An arginine on a helix of the target, a DUF7344 domain-containing protein from unclassified Halobacteriales, lay among four side chains of the starting nanobody: two aromatic, one acidic and one basic.

Target sequence: MSTSSSPAERTGTADLTTDERHRLLSNDRRRATLAVLGDRTAPVKLADLAAAVANRMTDADAADEELVDRMKASLHHAHLPKMDSLGVVEYEPGTCRVESYRPVPDAAVI

Starting nanobody: QVQLQESGGGLVQAGGSLRLSCAASGSTSSFYLMGWYRQAPGKQREFVAISADVGNYYAGSVKGRFTISRDNAKNTVYLQMNSLEPEDTAVYYCNVENDDGEYWGQGTQVTVSA

Here is the predicted structure of the unmutated complex.
């Protein structure tokens, strides 16, 4: 009845080289993005992700609208494509959605 | 330490042109985003144009009139502004990003008279 082959609908952890892991984690926006995604269920809209990342990174009670808009641009044009190329997320720029992501162990640790 | 030097602002009549420049120095990392934002009196700062590795992108209000370009050898981004309108009047800010962080220029005033 029980079998070792389960319907694995979730991707496992990201398979990164040491250099790829270092490049991924060298940027605080990418680290914050990984932290936010870890608390969410895919798919995640860019607008919601950017707001959560901006709020996580600000000292204020909440990020203002201009900061959120800049975060959307930064994630859309730079960070999500880079994270997609590393196999960490599946980002669909046409719909502005992160369709899936792979956990990166110890990403919040330095 | 990253330093941004903006230039090219000024006063121009409607229909005129200006070219803004922003030179970045003091970085050991390349910038993967270089762009322009603007803030008119009493309004929030808004996106104008951004140059990314995958291409150049524009706010709808400036598309077709403004052109962003960059000279990677000089770490400099440019904004060619043609067919200027009074609604383009604002302080224009250079914004750049690399793995070390995000950086802003001090702003350059663009004033378009009717």
């Amino acid at each position: 009845m029980s079998t070792s082959s389960s319907p694995a609908e979730r991707t496992g952890t990201a398979d990164l080289t040491t250099d790829e892991r270092h490049r991924l984690l060298s940027n605080d926006r990418r680290r914050a993005t990984l932290a936010v995604l870890g608390d969410r269920t895919a798919p995640v809209k860019l607008a919601d992700l950017a707001a959560a990342v901006a709020n996580r990174m600000t000292d204020a009670d909440a990020a203002d609208e201009e900061l959120v808009d800049r975060m959307k641009a930064s994630l859309h044009h730079a960070h999500l494509p880079k994270m997609d190329s590393l196999g960490v997320v599946e980002y669909e720029p046409g719909t502005c959605r992160v369709e899936s992501y792979r956990p990166v162990p110890d990403a919040a640790v330095i | 330490q990253v330093q941004l030097q903006e230039s090219g602002g000024g006063l121009v009549q409607a229909g005129g042109s200006l070219r803004l420049s922003c030179a970045a120095s003091g970085s050991t990392s390349s910038f993967y985003l270089m762009g322009w934002y603007r803030q008119a009196p009493g309004k929030q700062r808004e996106f104008v144009a951004i140059s990314a590795d995958v291409g150049n992108y524009y706010a709808g209000s400036v598309k077709g009139r403004f052109t962003i370009s960059r000279d990677n050898a000089k770490n400099t981004v440019y904004l060619q502004m043609n067919s200027l309108e009074p609604e383009d009047t604002a302080v224009y800010y250079c914004n750049v990003e690399n793995d070390d962080g995000e950086y802003w220029g001090q702003g350059t005033q663009v004033t378009v008279s009717a």

Residues are numbered sequentially along each chain, without an antibody numbering scheme. The arginine, target R70, met binder Y37, R45, E102 and W104. The site also included target R29, R30, E66, S74, H77, A78 and H79. All structures came from modelling, and the effects on binding were computed from them rather than measured.

## Step 1: V54S and N95L

Binder V54, in CDR2, grazed target H77, and binder N95, in CDR3, grazed target R70. Computed binding went down with the pair of edits. The variant could not be placed reliably, and such light contacts did not explain the loss. The starting design remained the running best.

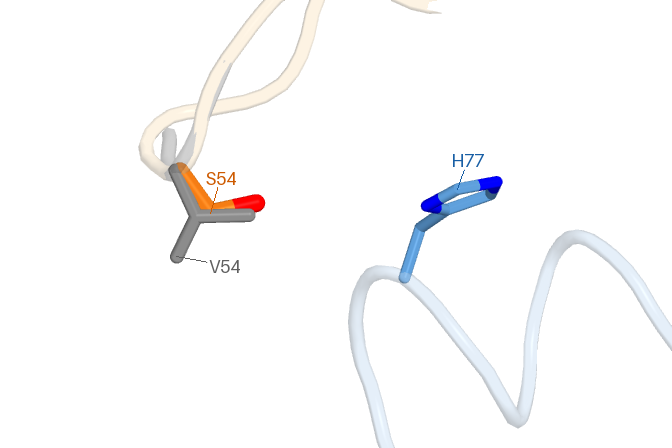
V54S near target H77, with the old side chain in gray, the new one in orange and the target in blue. These views use one predicted model apiece and draw its polar contacts as dashes; the discussion ignores those that don't recur across predictions.

## Step 2: A52T and E97G

Binder A52 (CDR2) rested against target H77. Binder E97 (CDR3) lay against target R29, formed a salt bridge with it, and hydrogen-bonded to S74 and H79. The edits were predicted to destabilize the complex greatly and were dropped. No dependable pose emerged. Glycine could make none of the glutamate's side-chain bonds, a plausible cause, although the branched threonine may also have contributed.

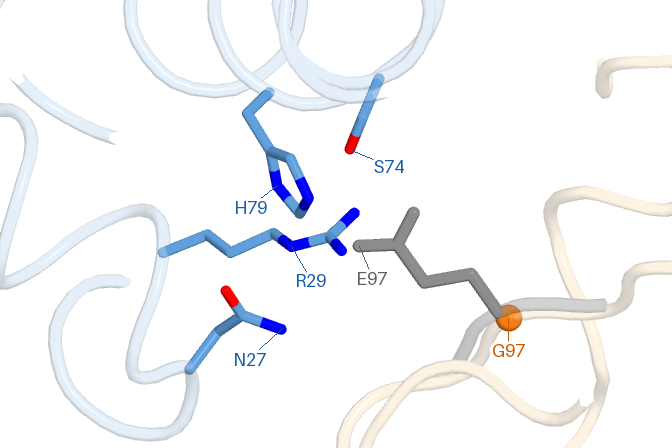
E97G with target N27, R29, S74 and H79.

## Step 3: Y32F and L33I

In CDR1, binder Y32 sat against target A78 and H79, and L33 against target S74, H77 and A78. The variant was predicted to bind much more tightly and became the running best. F32 kept both partners of the tyrosine, while I33 leaned on H77. Removing a hydroxyl may have spared the cost of burying a polar group, and isoleucine may have fitted the helix better, but this step could not separate the two.

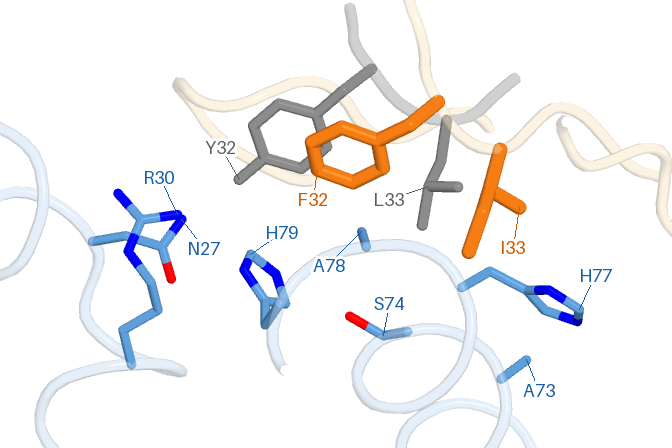
Y32F and L33I with target A73, S74, H77, A78 and H79.

## Step 4: D53V and D99E

Binder D53 (CDR2) had no lasting contact with the target. Binder D99 (CDR3) had a salt bridge to target R30 and a backbone hydrogen bond with N27. Together the edits were computed to be strongly unfavorable and were not kept. The model found no convincing placement, so the contacts could not show which edit was responsible.

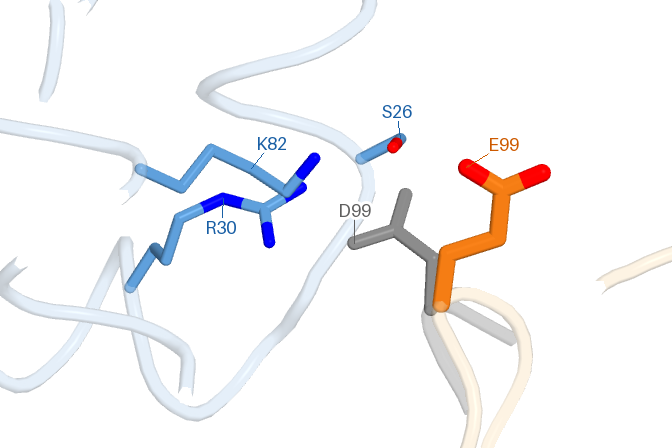
D99E with target S26, R30 and K82.

## Step 5: F32Y

This edit restored the hydroxyl to binder F32, whose ring lay on target A78 and H79. It was predicted to diminish binding, so F32 stayed. Tyrosine held H79 but not A78. Binder V54 settled against target H77, while binder D99 lost its backbone bond with N27. With I33 held constant, the comparison suggested that this patch preferred a nonpolar ring and that Y32F had supplied at least part of the gain in step 3.

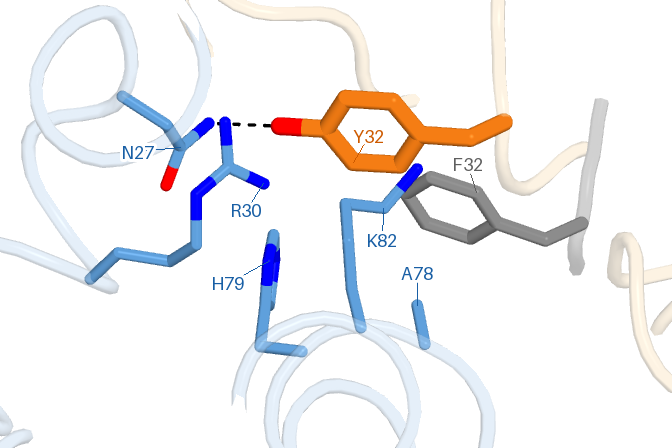
F32Y with target N27, A78, H79 and K82.

## Step 6: E97I

Isoleucine replaced binder E97, the partner of target R29, S74 and H79. Computed binding fell sharply, and the edit was discarded. The pose was too uncertain to read. A hydrocarbon side chain can neither pair with arginine nor accept hydrogen bonds, so the loss probably reflected three polar groups left without their partner.

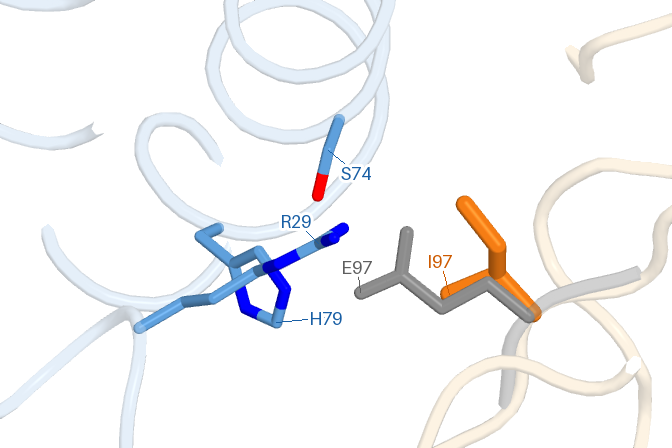
E97I with target R29, S74 and H79.

## Step 7: F32W

Binder F32, on target A78 and H79, was enlarged to tryptophan. The variant was predicted to bind far more weakly, and the running best was unchanged. No reliable complex was obtained. The indole, bulkier and carrying a polar NH, may not have fitted a space that suited a phenyl ring.

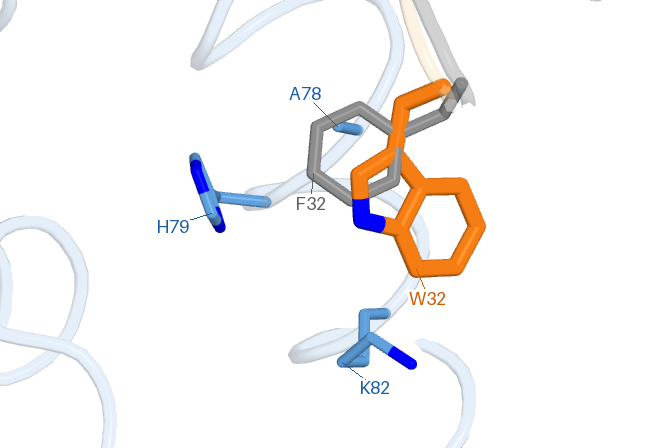
F32W with target A78, H79 and K82.

## Step 8: A52E

The methyl group of binder A52, which touched target H77, gave way to a long acidic side chain. This was computed to be highly unfavorable, and alanine was retained. The variant had no well-defined pose. Crowding against the target helix, or partial burial of a charge, could account for the result.

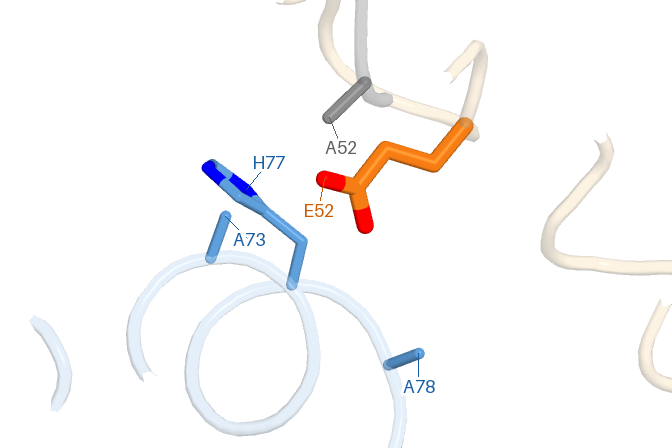
A52E with target A73, H77 and A78.

## Step 9: E97Y

Tyrosine was placed at binder position 97, where glutamate bridged to target R29 and hydrogen-bonded to S74 and H79. The edit was predicted to destabilize the complex severely and was set aside. Again no placement could be trusted. Tyrosine can form hydrogen bonds but is bulky and neutral. Taken with the glycine and isoleucine variants, this suggested a need for the carboxylate itself.

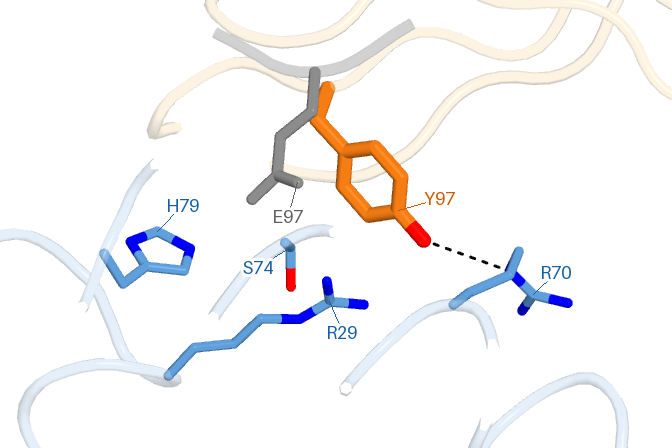
E97Y with target R29, R70, S74 and H79.

## Step 10: A52L and E102R

Binder A52 contacted target H77. Binder E102 (CDR3) formed salt bridges with target R29 and R70 and also lay along R70. Computed binding dropped steeply, and neither edit was carried forward.

The nanobody shifted, putting L52 against target A73, R102 against the like-charged R29, and binder I50 against R70. Three binder-to-target contacts disappeared: I33 with H77, Y37 with R70, and the salt bridge of R45 with E66. Charge reversal between two arginines was a likely cause, but the bulk of leucine could also have displaced the binder.

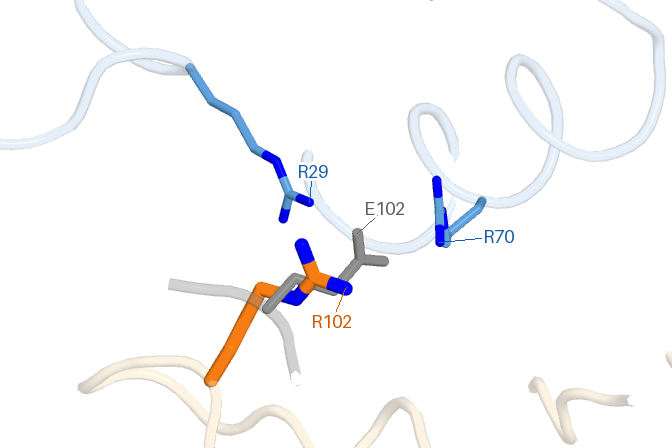
E102R with target R29 and R70.

## Step 11: V54L and D99H

Binder V54 only brushed target H77, while binder D99 was bonded to target R30 and N27. The pair was predicted to diminish binding substantially and was not adopted. L54 reached target P81, and binder I33 moved from H77 to A78. H99 lay against target R23 and S26 and hydrogen-bonded to S26, but the links to R30 and N27 were gone. The new contacts may not have made up for the salt bridge, although the effect of V54L was not isolated.

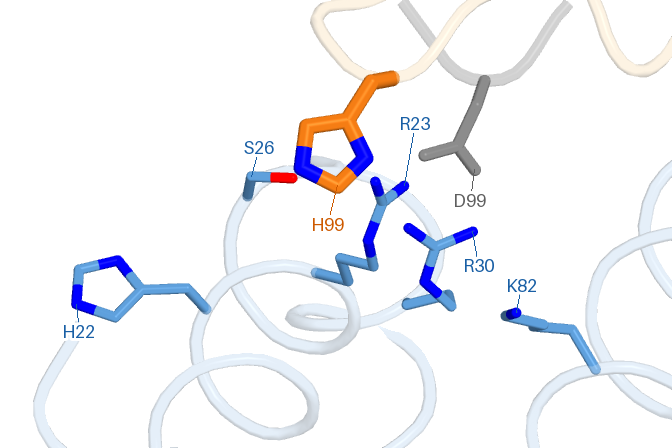
D99H with target R23, S26 and R30.

## Step 12: I50F

Binder I50 (CDR2), in marginal contact with target A73 and H77, became phenylalanine. Much weaker binding was predicted, so I50 was kept.

The pose changed. Binder F50 and I33 pressed on target R70, N95 hydrogen-bonded to it, and binder Y57 met target D69. The same three contacts vanished as in step 10, involving binder I33, Y37 and R45. The ring apparently did not fit the original arrangement and forced a poorer one.

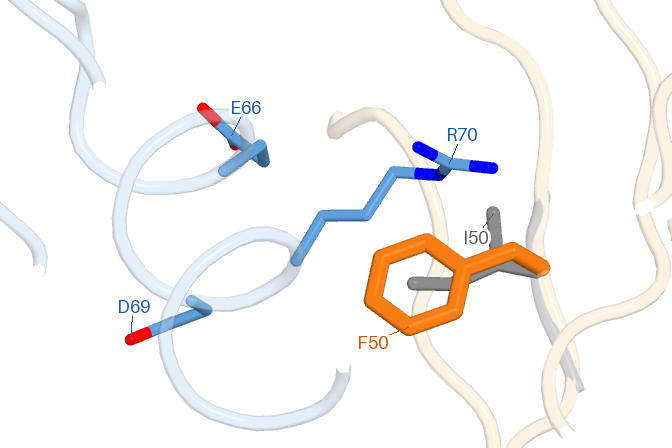
I50F with target E66, D69 and R70.

## Step 13: I33N

Binder I33, which rested on target H77, was exchanged for a polar residue of similar size. Computed binding went down by a wide margin, and the running best stood. The model could not settle on a pose. An amide probably replaced the nonpolar contact with the histidine ring poorly.

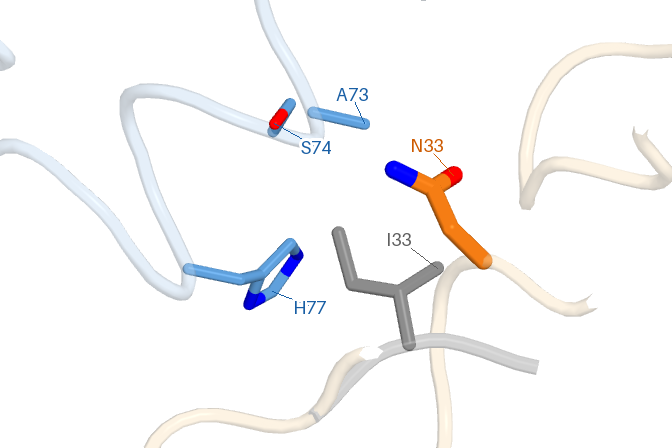
I33N with target A73, S74 and H77.

## Step 14: D99E

Binder D99, with its salt bridge to target R30 and backbone bond with N27, was lengthened by one methylene, this time as a single edit. The change was predicted to boost binding, and the variant became the running best. E99 kept both interactions and added a hydrogen bond to target S26, presumably through its longer reach. This pointed to D53V, alone or in combination, as the source of the loss in step 4, even though D53 had no steady target contact.

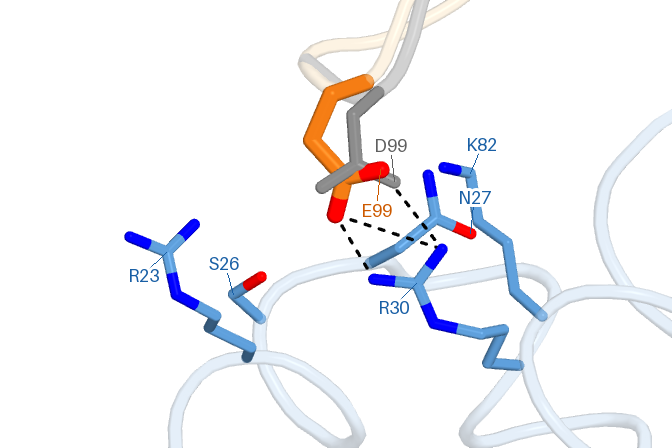
D99E with target S26, N27 and R30.

## Step 15: F32N

Asparagine replaced the ring of binder F32 on target A78 and H79. The edit was computed to be very unfavorable and was left out. N32 scarcely reached A78 and no longer lay on H79. Binder V54 gained contact with target H77, but I33 lost contact with A73 and E99 lost its backbone bond with N27. A small polar side chain apparently could not cover the patch or support the neighboring contacts.

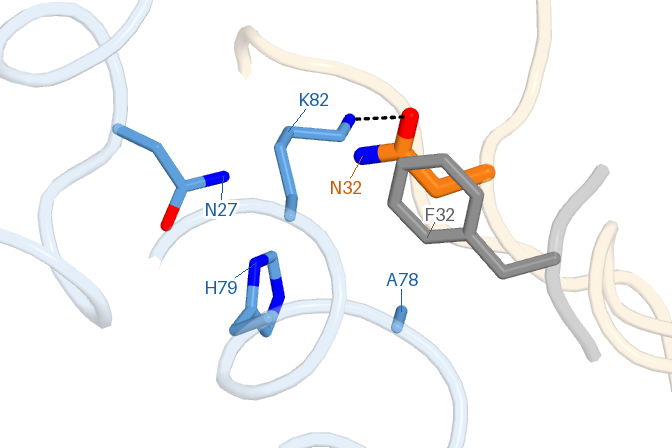
F32N with target N27, A78 and H79.

## Step 16: I50D

Binder I50, lightly touching target A73 and H77, was changed to aspartate. The variant was predicted to bind far more weakly and was not retained. It gave no credible pose, and the slight original contacts did not explain so large a loss. As with phenylalanine, the edit may have disturbed the shape of the binding face.

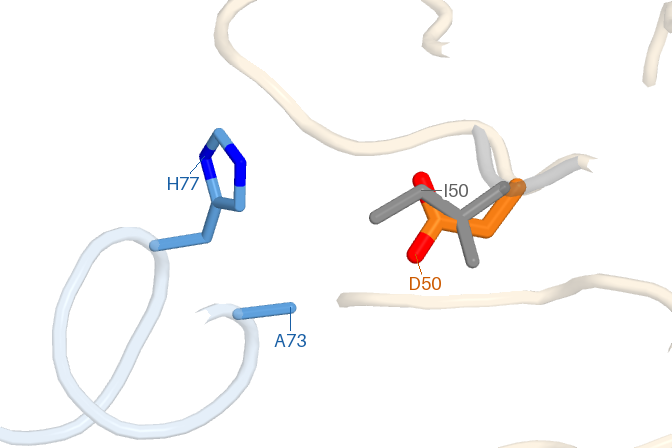
I50D with target A73 and H77.

## Final design and site preferences

The best design overall came from step 14 and carried Y32F, L33I and D99E. It was predicted to bind much more tightly than the start, with a confidently modelled interface.

Final nanobody: QVQLQESGGGLVQAGGSLRLSCAASGSTSSFFIMGWYRQAPGKQREFVAISADVGNYYAGSVKGRFTISRDNAKNTVYLQMNSLEPEDTAVYYCNVENEDGEYWGQGTQVTVSA

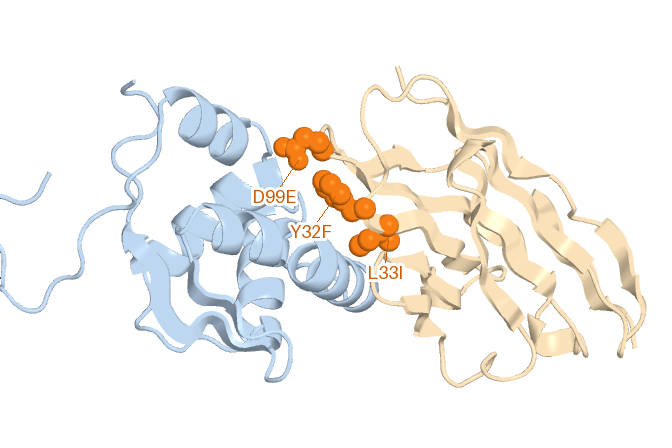
The final complex, with the target in pale blue, the binder in pale orange and the side chains that differ from the start as orange spheres.

The predictions favored acidic CDR3 residues facing the target's arginines. Binder E97 engaged R29, S74 and H79, and every variant lacking it fared much worse. Glutamate was preferred to aspartate at binder position 99, where it reached S26 as well as R30. Binder E102 bridged R29 and R70, although its only replacement came with a second edit.

Along target A73 to H79, the predictions favored closely fitted nonpolar side chains: phenylalanine at binder position 32, isoleucine at 33 and 50, and alanine at 52. Binder Y57 on H77, Y37 and W104 on R70, and R45 paired with E66 completed the modelled interface but were never varied. The changes to avoid, by these predictions, were loss or reversal of the CDR3 charges, polar groups at 32, 33, 50 or 52, and larger side chains at 32, 50 and probably 52.